User: What is the target, and which part of it is the site?

Reply: It is the CRISPR-associated endonuclease Cas2 from Achromobacter. The site is largely helical, with adjoining strands and loops, and mixes charged, polar and hydrophobic residues.

User: Here is the target sequence: MAHYFIAYDLTNASQERYQELEDLIESLGTSVHLQYSVFYLRSNMELKALRDTIGTKINKNEKLMVIDAKNCIGKGHGNDWDTLLAVWKRP

The starting binder is this nanobody (VHH): QVQLQESGGGLVQAGGSLRLSCVASGRTFGLKAMVWFRQAPGKERKFVAAIFKGRTFYAESVKGRFTISRDNAKNTVHLQMNSLKPEDTAVYYCHSIDKEIDVFYWGKGTQVTVSS

A model of the two together, with the target as the first chain:
Amino acid sequence: MAHYFIAYDLTNASQERYQELEDLIESLGTSVHLQYSVFYLRSNMELKALRDTIGTKINKNEKLMVIDAKNCIGKGHGNDWDTLLAVWKRP
Amino acid sequence: QVQLQESGGGLVQAGGSLRLSCVASGRTFGLKAMVWFRQAPGKERKFVAAIFKGRTFYAESVKGRFTISRDNAKNTVHLQMNSLKPEDTAVYYCHSIDKEIDVFYWGKGTQVTVSS
């Protein structure tokens, strides 16, 4: 199991496009929606596979980054950070 | 416990069609997303299609040719594969997550071979 952070920029996207992308990310593992365009994702998928999969919903001029993280520190997320830590510590 | 069992693989000529099925059994209540992956010999496992919350998602390489669907009453997901190409040759795996207990399930896979 690995810990991922997923960050993206969509351009002039509808609310429906944002919801589709969020649902796709949620389908790939246990996730926490941390910021408008940032997710934590715990998954057994490999880094490249995650980038390719999520990338199916990222258009030519848009951006996607998938980070395989060994540690993380945040500020300002409140209960969402507690949820992230609880998922992170799972065996 | 959940078991995922794939079926419907086989040998087919290029341009042909196959329909894969994945049946989930056991404690299936918590399963929300159903995902197909495939793995060609010597290559990484790659995403093919997913169904989650009534939405479908496809890898670019299969978009327009493959259709994922779900029969919740039978705990079954299907992958209709049309216009098959030799590069679709792989072992196809069914995958799901029980998010309530954070457990990931994989089927044993079904071989699809597309001859030119």
């Amino acid at each position: 199991m690995a810990h991922y952070f997923i960050a993206y920029d969509l351009t002039n996207a509808s609310q429906e496009r944002y919801q589709e992308l969020e649902d796709l990310i949620e389908s790939l593992g246990t996730s926490v929606h941390l910021q408008y365009s940032v997710f934590y994702l715990r998954s057994n998928m490999e880094l490249k596979a995650l980038r390719d999969t999520i990338g199916t919903k990222i258009n030519k001029n848009e951006k996607l980054m998938v980070i395989d993280a060994k540690n993380c520190i945040g500020k300002g997320h409140g209960n969402d950070w507690d949820t992230l830590l609880a998922v992170w510590k799972r065996p | 416990q959940v078991q995922l069992q794939e079926s419907g693989g086989g040998l087919v000529q290029a341009g042909g069609s196959l329909r894969l099925s994945c049946v989930a059994s056991g404690r299936t209540f918590g399963l929300k997303a159903m995902v197909w992956f495939r793995q060609a010999p010597g290559k990484e496992r790659k995403f093919v299609a997913a169904i989650f919350k009534g939405r479908t998602f496809y890898a670019e390489s299969v978009k327009g040719r493959f259709t994922i669907s779900r029969d919740n009453a039978k705990n079954t997901v299907h992958l209709q594969m049309n216009s098959l190409k030799p590069e679709d040759t792989a072992v196809y795996y069914c995958h799901s997550i029980d998010k309530e207990i954070d457990v990931f399930y994989w089927g044993k896979g079904t071989q699809v071979t597309v001859s030119s």

How should I read the comparisons?

Reply: All structures, and all verdicts on whether binding rises, falls or holds, are computed rather than measured. Each design is made from the best design so far and compared with it. Mutations are always in the binder, and numbering runs sequentially along each chain, without an antibody scheme.

User: What does A33Y+K99R do?

Reply: A33 is in CDR1 and K99 in CDR3, but the starting design has no reliable placement on Cas2, so their contacts are unknown. Computed binding goes down. The mutant cannot be placed either, leaving no structural explanation.

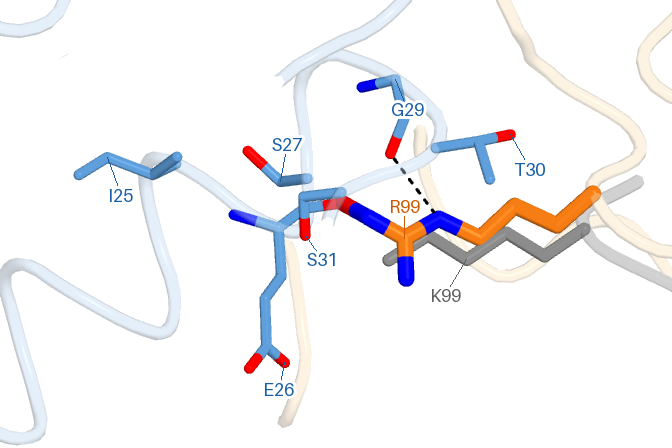
K99R is shown near target I25, E26, S27, G29, T30 and S31, with the old side chain gray, the new one orange and target residues blue. In every panel, a dashed line is a polar contact in that particular model; the text follows the consensus of the predictions, so the two can differ.

User: And K53E?

Reply: This reverses a charge in CDR2, at a residue without known partners. It gives a poorer predicted binder, still with no dependable pose.

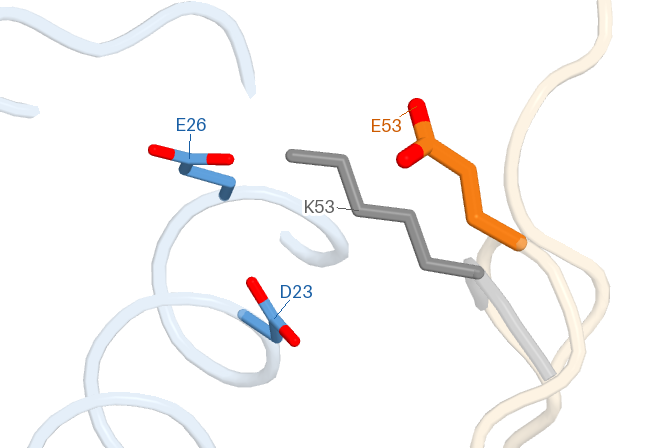
K53E is shown with target D23 and E26.

User: What about F52L?

Reply: Leucine replaces a CDR2 ring whose contacts are also undefined. Computed binding goes down, and the placement remains uncertain.

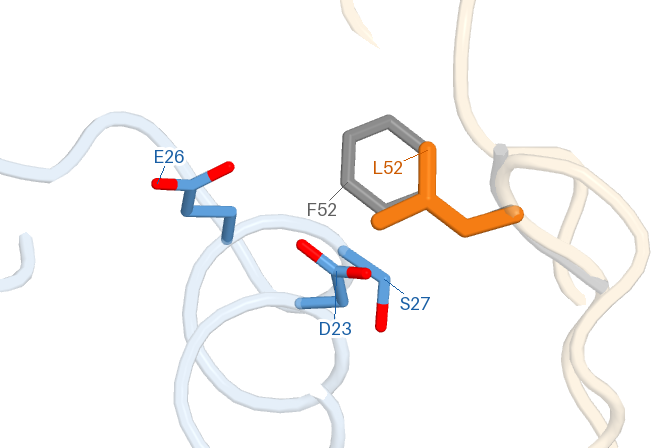
F52L appears beside target D23, E26 and S27.

User: How does F57L+I97P+K99R fare?

Reply: F57 in CDR2 and I97 and K99 in CDR3 have no assignable contacts. The design is a poorer predicted binder, without a settled pose. Proline might restrict the loop, but its effect is not isolated.

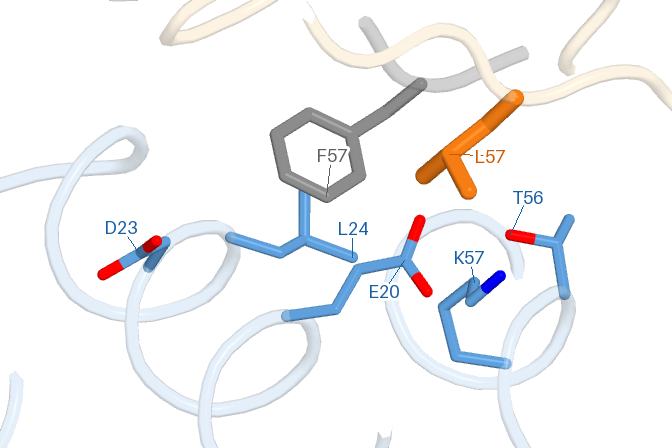
F57L is drawn with target E20, D23, L24, T56 and K57.

User: And F52T+D102Y?

Reply: This removes a ring from CDR2 and adds one to CDR3, again at positions with unknown partners. Computed binding goes down, with no trustworthy contacts to explain why. The starting sequence remains the best design so far.

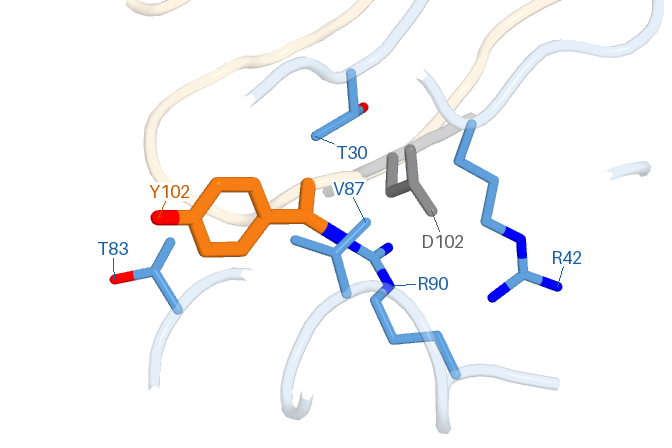
D102Y is shown with target T30, R42, T83, V87 and R90.

User: What happens with F57I+K99Y?

Reply: Neither F57 nor K99 has established contacts. Computed binding goes up sharply, and both mutations are carried forward.

The nanobody now has a well-defined pose. Its I57 lies against target E20, D23, L24 and K57. Its Y99 rests on target G29 and T30, hydrogen-bonds to the backbone of E26 and S27, and bonds to R90 through its own backbone. Isoleucine plausibly fits the helical surface, while tyrosine offers both a flat ring and a hydroxyl for exposed backbone. Neither mutation can be credited alone.

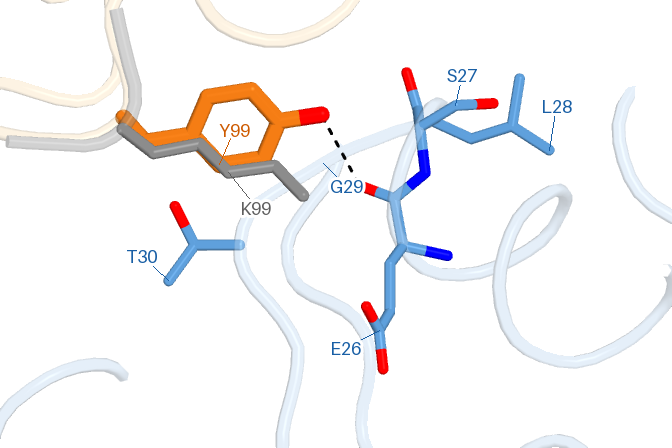
K99Y appears with target E26, S27, L28, G29 and T30.

User: What about A33N+Y58E+F104W?

Reply: A33 touches target S27, the backbone of Y58 in CDR2 bonds to target K57, and F104 in CDR3 contacts target M1, S43 and N44. Computed binding is essentially unchanged, so the mutations are not kept.

N33 adds a hydrogen bond to the target's S27 backbone, and W104 also reaches target L28 and M45. E58 retains the backbone bond, which needs no particular side chain. Binder R55 gains contacts too, including a salt bridge to target E16. Extra contacts evidently need not improve the prediction.

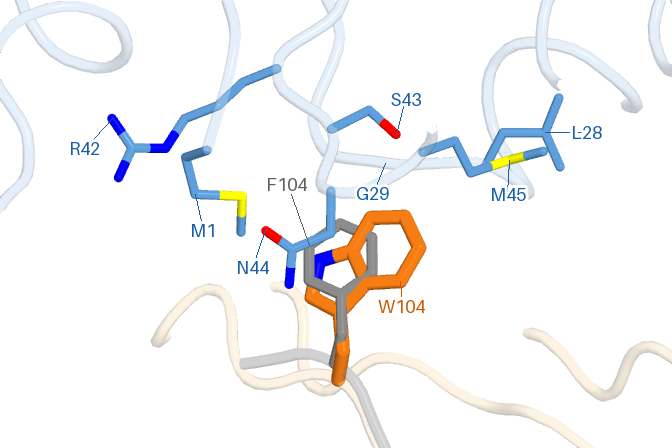
F104W is drawn with target residues including M1, L28, S43, N44 and M45.

User: And A33S+D102N?

Reply: A33 sits against target S27, while D102 hydrogen-bonds to target T30 and forms salt bridges with R42 and R90. This is a poorer predicted binder. S33 adds a bond to the target's S27 backbone, and N102 keeps the T30 bond and touches target M1. Both salt bridges disappear, which may outweigh the gains.

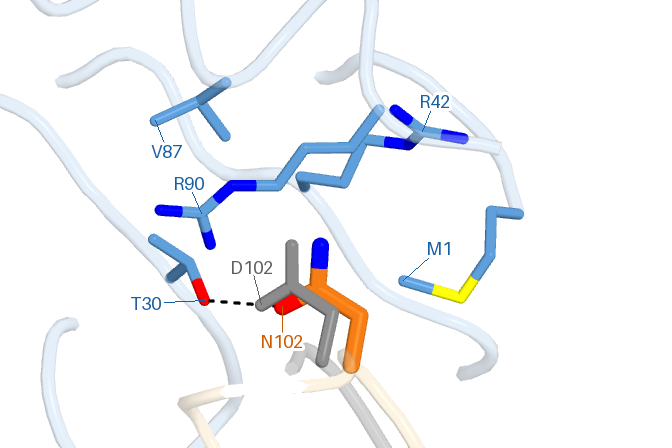
D102N is shown with target M1, T30, R42, V87 and R90.

User: What does F52K+R55Q do?

Reply: In CDR2, F52 lies across target D23, E26 and S27, while R55 touches target Q19 and pairs with the charge of D23. Computed binding goes down steeply, and the pose becomes unreliable. Losing ring packing and a salt bridge together is a likely cause.

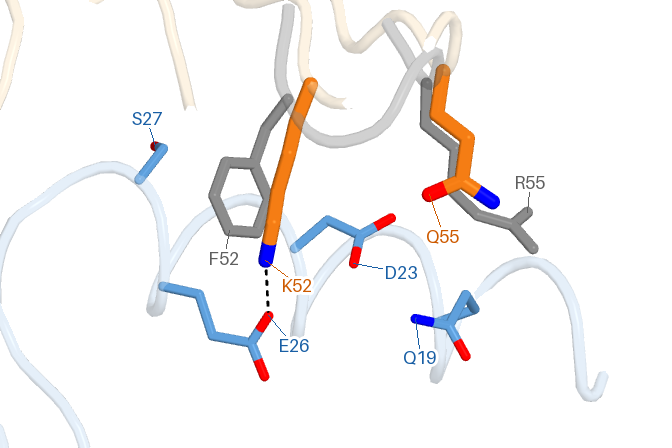
F52K+R55Q appears with target Q19, D23, E26 and S27.

User: How about I97T+Y99G+F104D?

Reply: I97 contacts target L28, Y99 grips the target stretch from E26 to T30, and F104 meets target M1, S43 and N44. The result is a far poorer predicted binder with no clear placement. Glycine removes the tyrosine's ring and hydroxyl and may loosen CDR3, though the three effects cannot be separated.

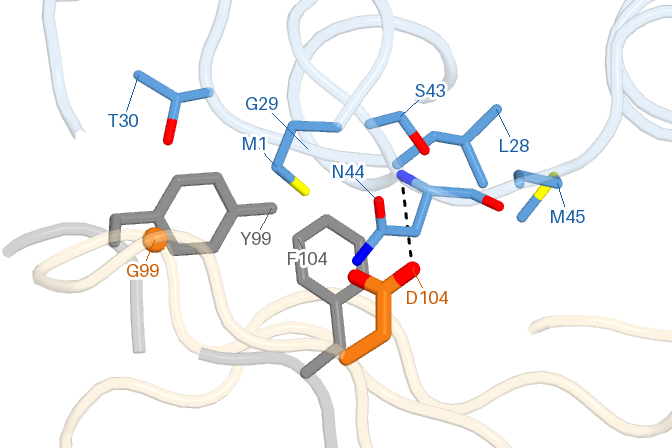
Y99G+F104D is drawn with target residues including M1, G29, T30 and N44.

User: And F52L+I97D+D102G?

Reply: F52 covers target D23, E26 and S27, I97 touches target L28, and D102 engages target T30, R42 and R90. Computed binding goes down heavily, and no convincing pose remains. A charge beside hydrophobic L28 could be costly, as could the lost ring or a more flexible loop.

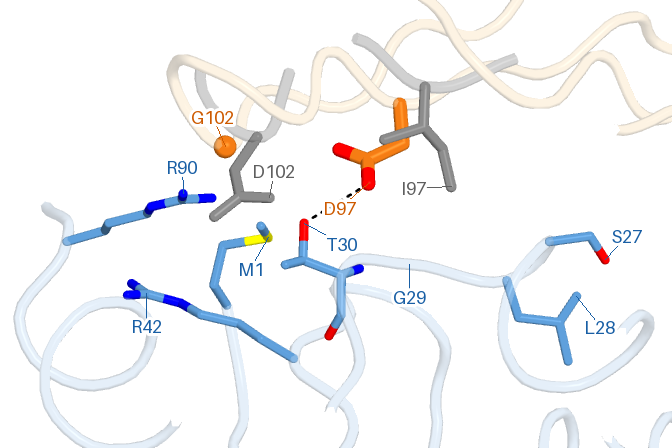
I97D+D102G is shown with target residues including L28, T30, R42 and R90.

User: What about R55K alone?

Reply: R55 touches target Q19 and forms a salt bridge with D23. Lysine makes a poorer predicted binder. It keeps the bridge but loses the Q19 contact, suggesting that arginine's reach and broad tip matter beyond its charge.

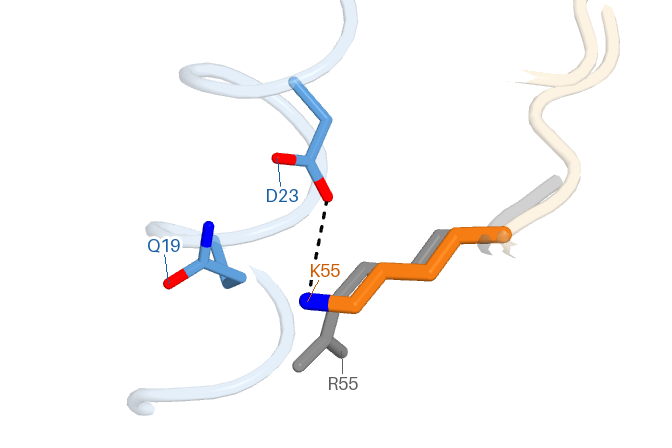
R55K appears beside target Q19 and D23.

User: And R55H+Y99W?

Reply: R55 has those same partners, while Y99 lies on target G29 and T30 and bonds to the E26 and S27 backbone. Computed binding goes down a long way, leaving the placement unresolved. Histidine is shorter and mostly neutral, and tryptophan is bulkier and lacks the hydroxyl, so either could be responsible.

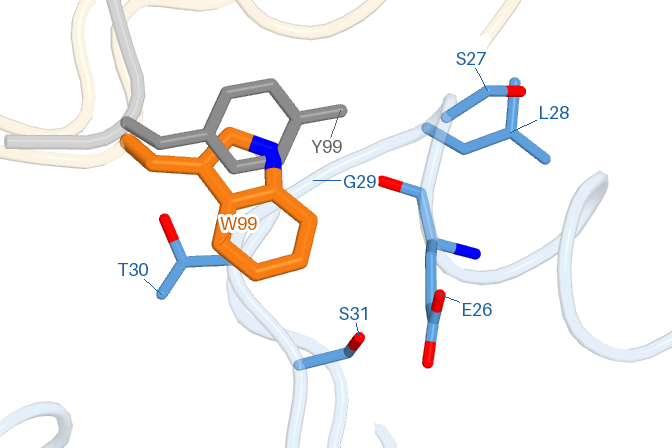
Y99W is drawn with the target stretch from E26 to S31.

User: What does F52Y do?

Reply: F52 rests on target D23, E26 and S27. This is a better predicted binder and becomes the best design so far. Y52 preserves that packing and adds a hydrogen bond to target E26, so the gain probably comes from placing a hydroxyl on a ring that already fits.

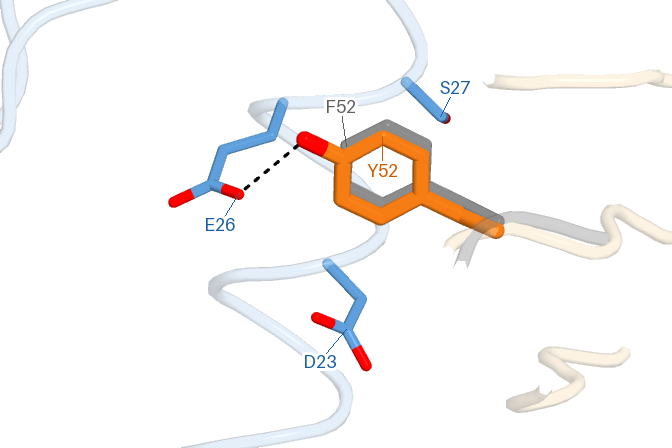
F52Y is shown with target D23, E26 and S27.

User: How does I97T+D102A+F104D fare?

Reply: I97 touches target L28. D102 contacts target M1, bonds to T30 and forms salt bridges with R42 and R90, while F104 meets target M1, S43 and N44. Computed binding goes up, and all three mutations are kept.

T97 now touches target G29. A102 sits against target T30 and R42, bonding to R42 through its backbone. D104 stays against target M1 and N44 and makes backbone-mediated hydrogen bonds with N44. Elsewhere, binder V35 and H95 reach target S27 and L28 respectively, the backbone bond to target R90 passes from Y99 to E100, and I57 loses target K57.

Smaller side chains may let CDR3 settle closer. I97T+F104D also appears in the far poorer design containing Y99G, which casts suspicion on that glycine, although positions 52 and 102 differ too.

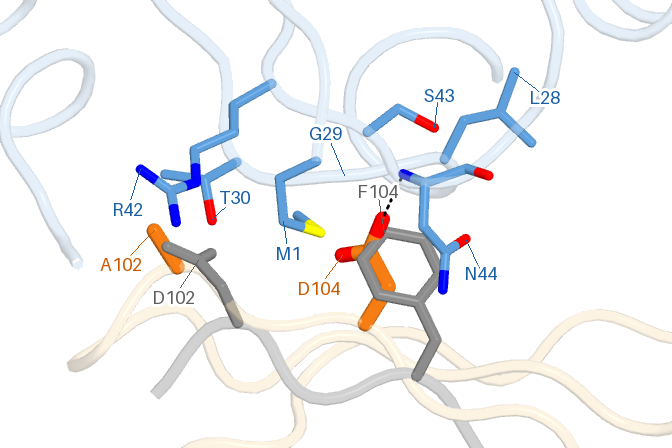
D102A+F104D appears with target residues including M1, T30, R42 and N44.

User: What about A102D?

Reply: A102 nestles against target T30 and R42, with its backbone bonded to R42. Restoring aspartate gives a far poorer predicted binder.

D102 gains a hydrogen bond to target T30 and a salt bridge to R90, but loses the backbone bond to R42. Nearby contacts rearrange, with binder H95 leaving target L28 and D104 leaving target M1. This isolates alanine's value in this loop, where close fit seems to outweigh charge pairing.

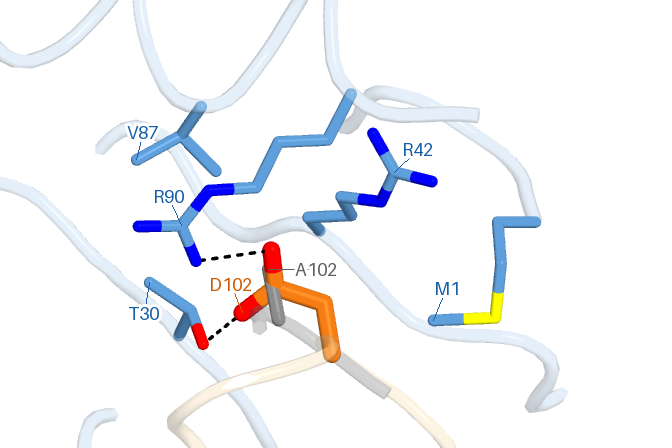
A102D is drawn with target M1, T30, R42, V87 and R90.

User: And A33G+I57F+I101L?

Reply: A33 touches target S27, I57 contacts target E20, D23 and L24, and I101 in CDR3 only grazes target R90. Computed binding goes down sharply.

G33 has no stable contact, while F57 and L101 keep their predecessors' partners. The pose shifts: framework F47 leaves target L24, and framework E44 loses its salt bridge to target K48 and trades one like-charged neighbour, target D52, for another, E46. The bulkier F57 or missing A33 methyl may drive the shift.

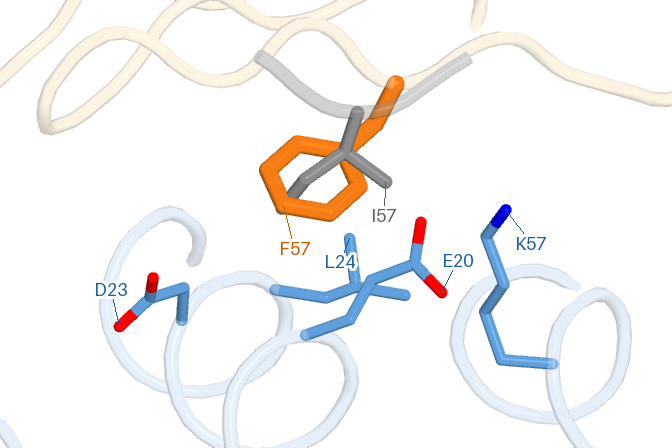
I57F is shown with target E20, D23, L24 and K57.

User: Which design is best overall?

Reply: It carries F52Y+F57I+I97T+K99Y+D102A+F104D and is a far better predicted binder than the start, with a confidently modelled interface.

Its sequence is: QVQLQESGGGLVQAGGSLRLSCVASGRTFGLKAMVWFRQAPGKERKFVAAIYKGRTIYAESVKGRFTISRDNAKNTVHLQMNSLKPEDTAVYYCHSTDYEIAVDYWGKGTQVTVSS

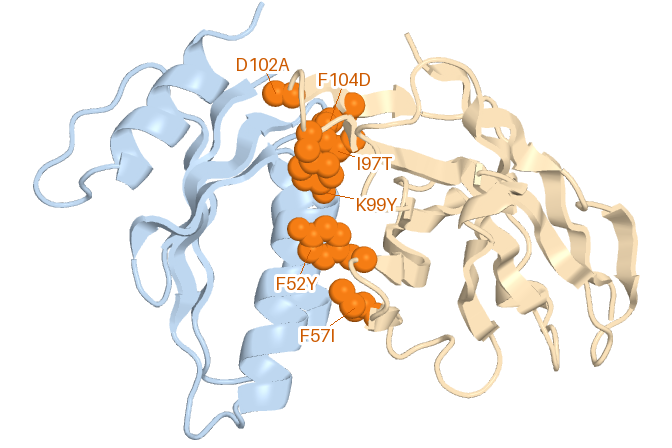
The final complex shows the target in pale blue and the binder in pale orange, with side chains that differ from the start as orange spheres.

User: What does this target want from a binder?

Reply: Along the target helix from Q19 to S27, the predictions favor a hydrogen-bonding ring at binder position 52, arginine at 55 and a branched aliphatic residue at 57. In CDR3, they favor tyrosine at 99 against target G29 and T30, and a small alanine at 102 beside target R42. The support for I57 and Y99 comes from combined mutations, as does that for polar T97 and D104. Framework F37, F47 and W106 complete the modelled interface around target L24, N44, M45 and T53.

The predictions argue against lysine at 55, aspartate at 102 in the remodelled loop, and combinations that remove the ring at 52, replace Y99 or restore phenylalanine at 57. Overall, they appear to favor close fit and backbone hydrogen bonds over added bulk or charge pairs alone.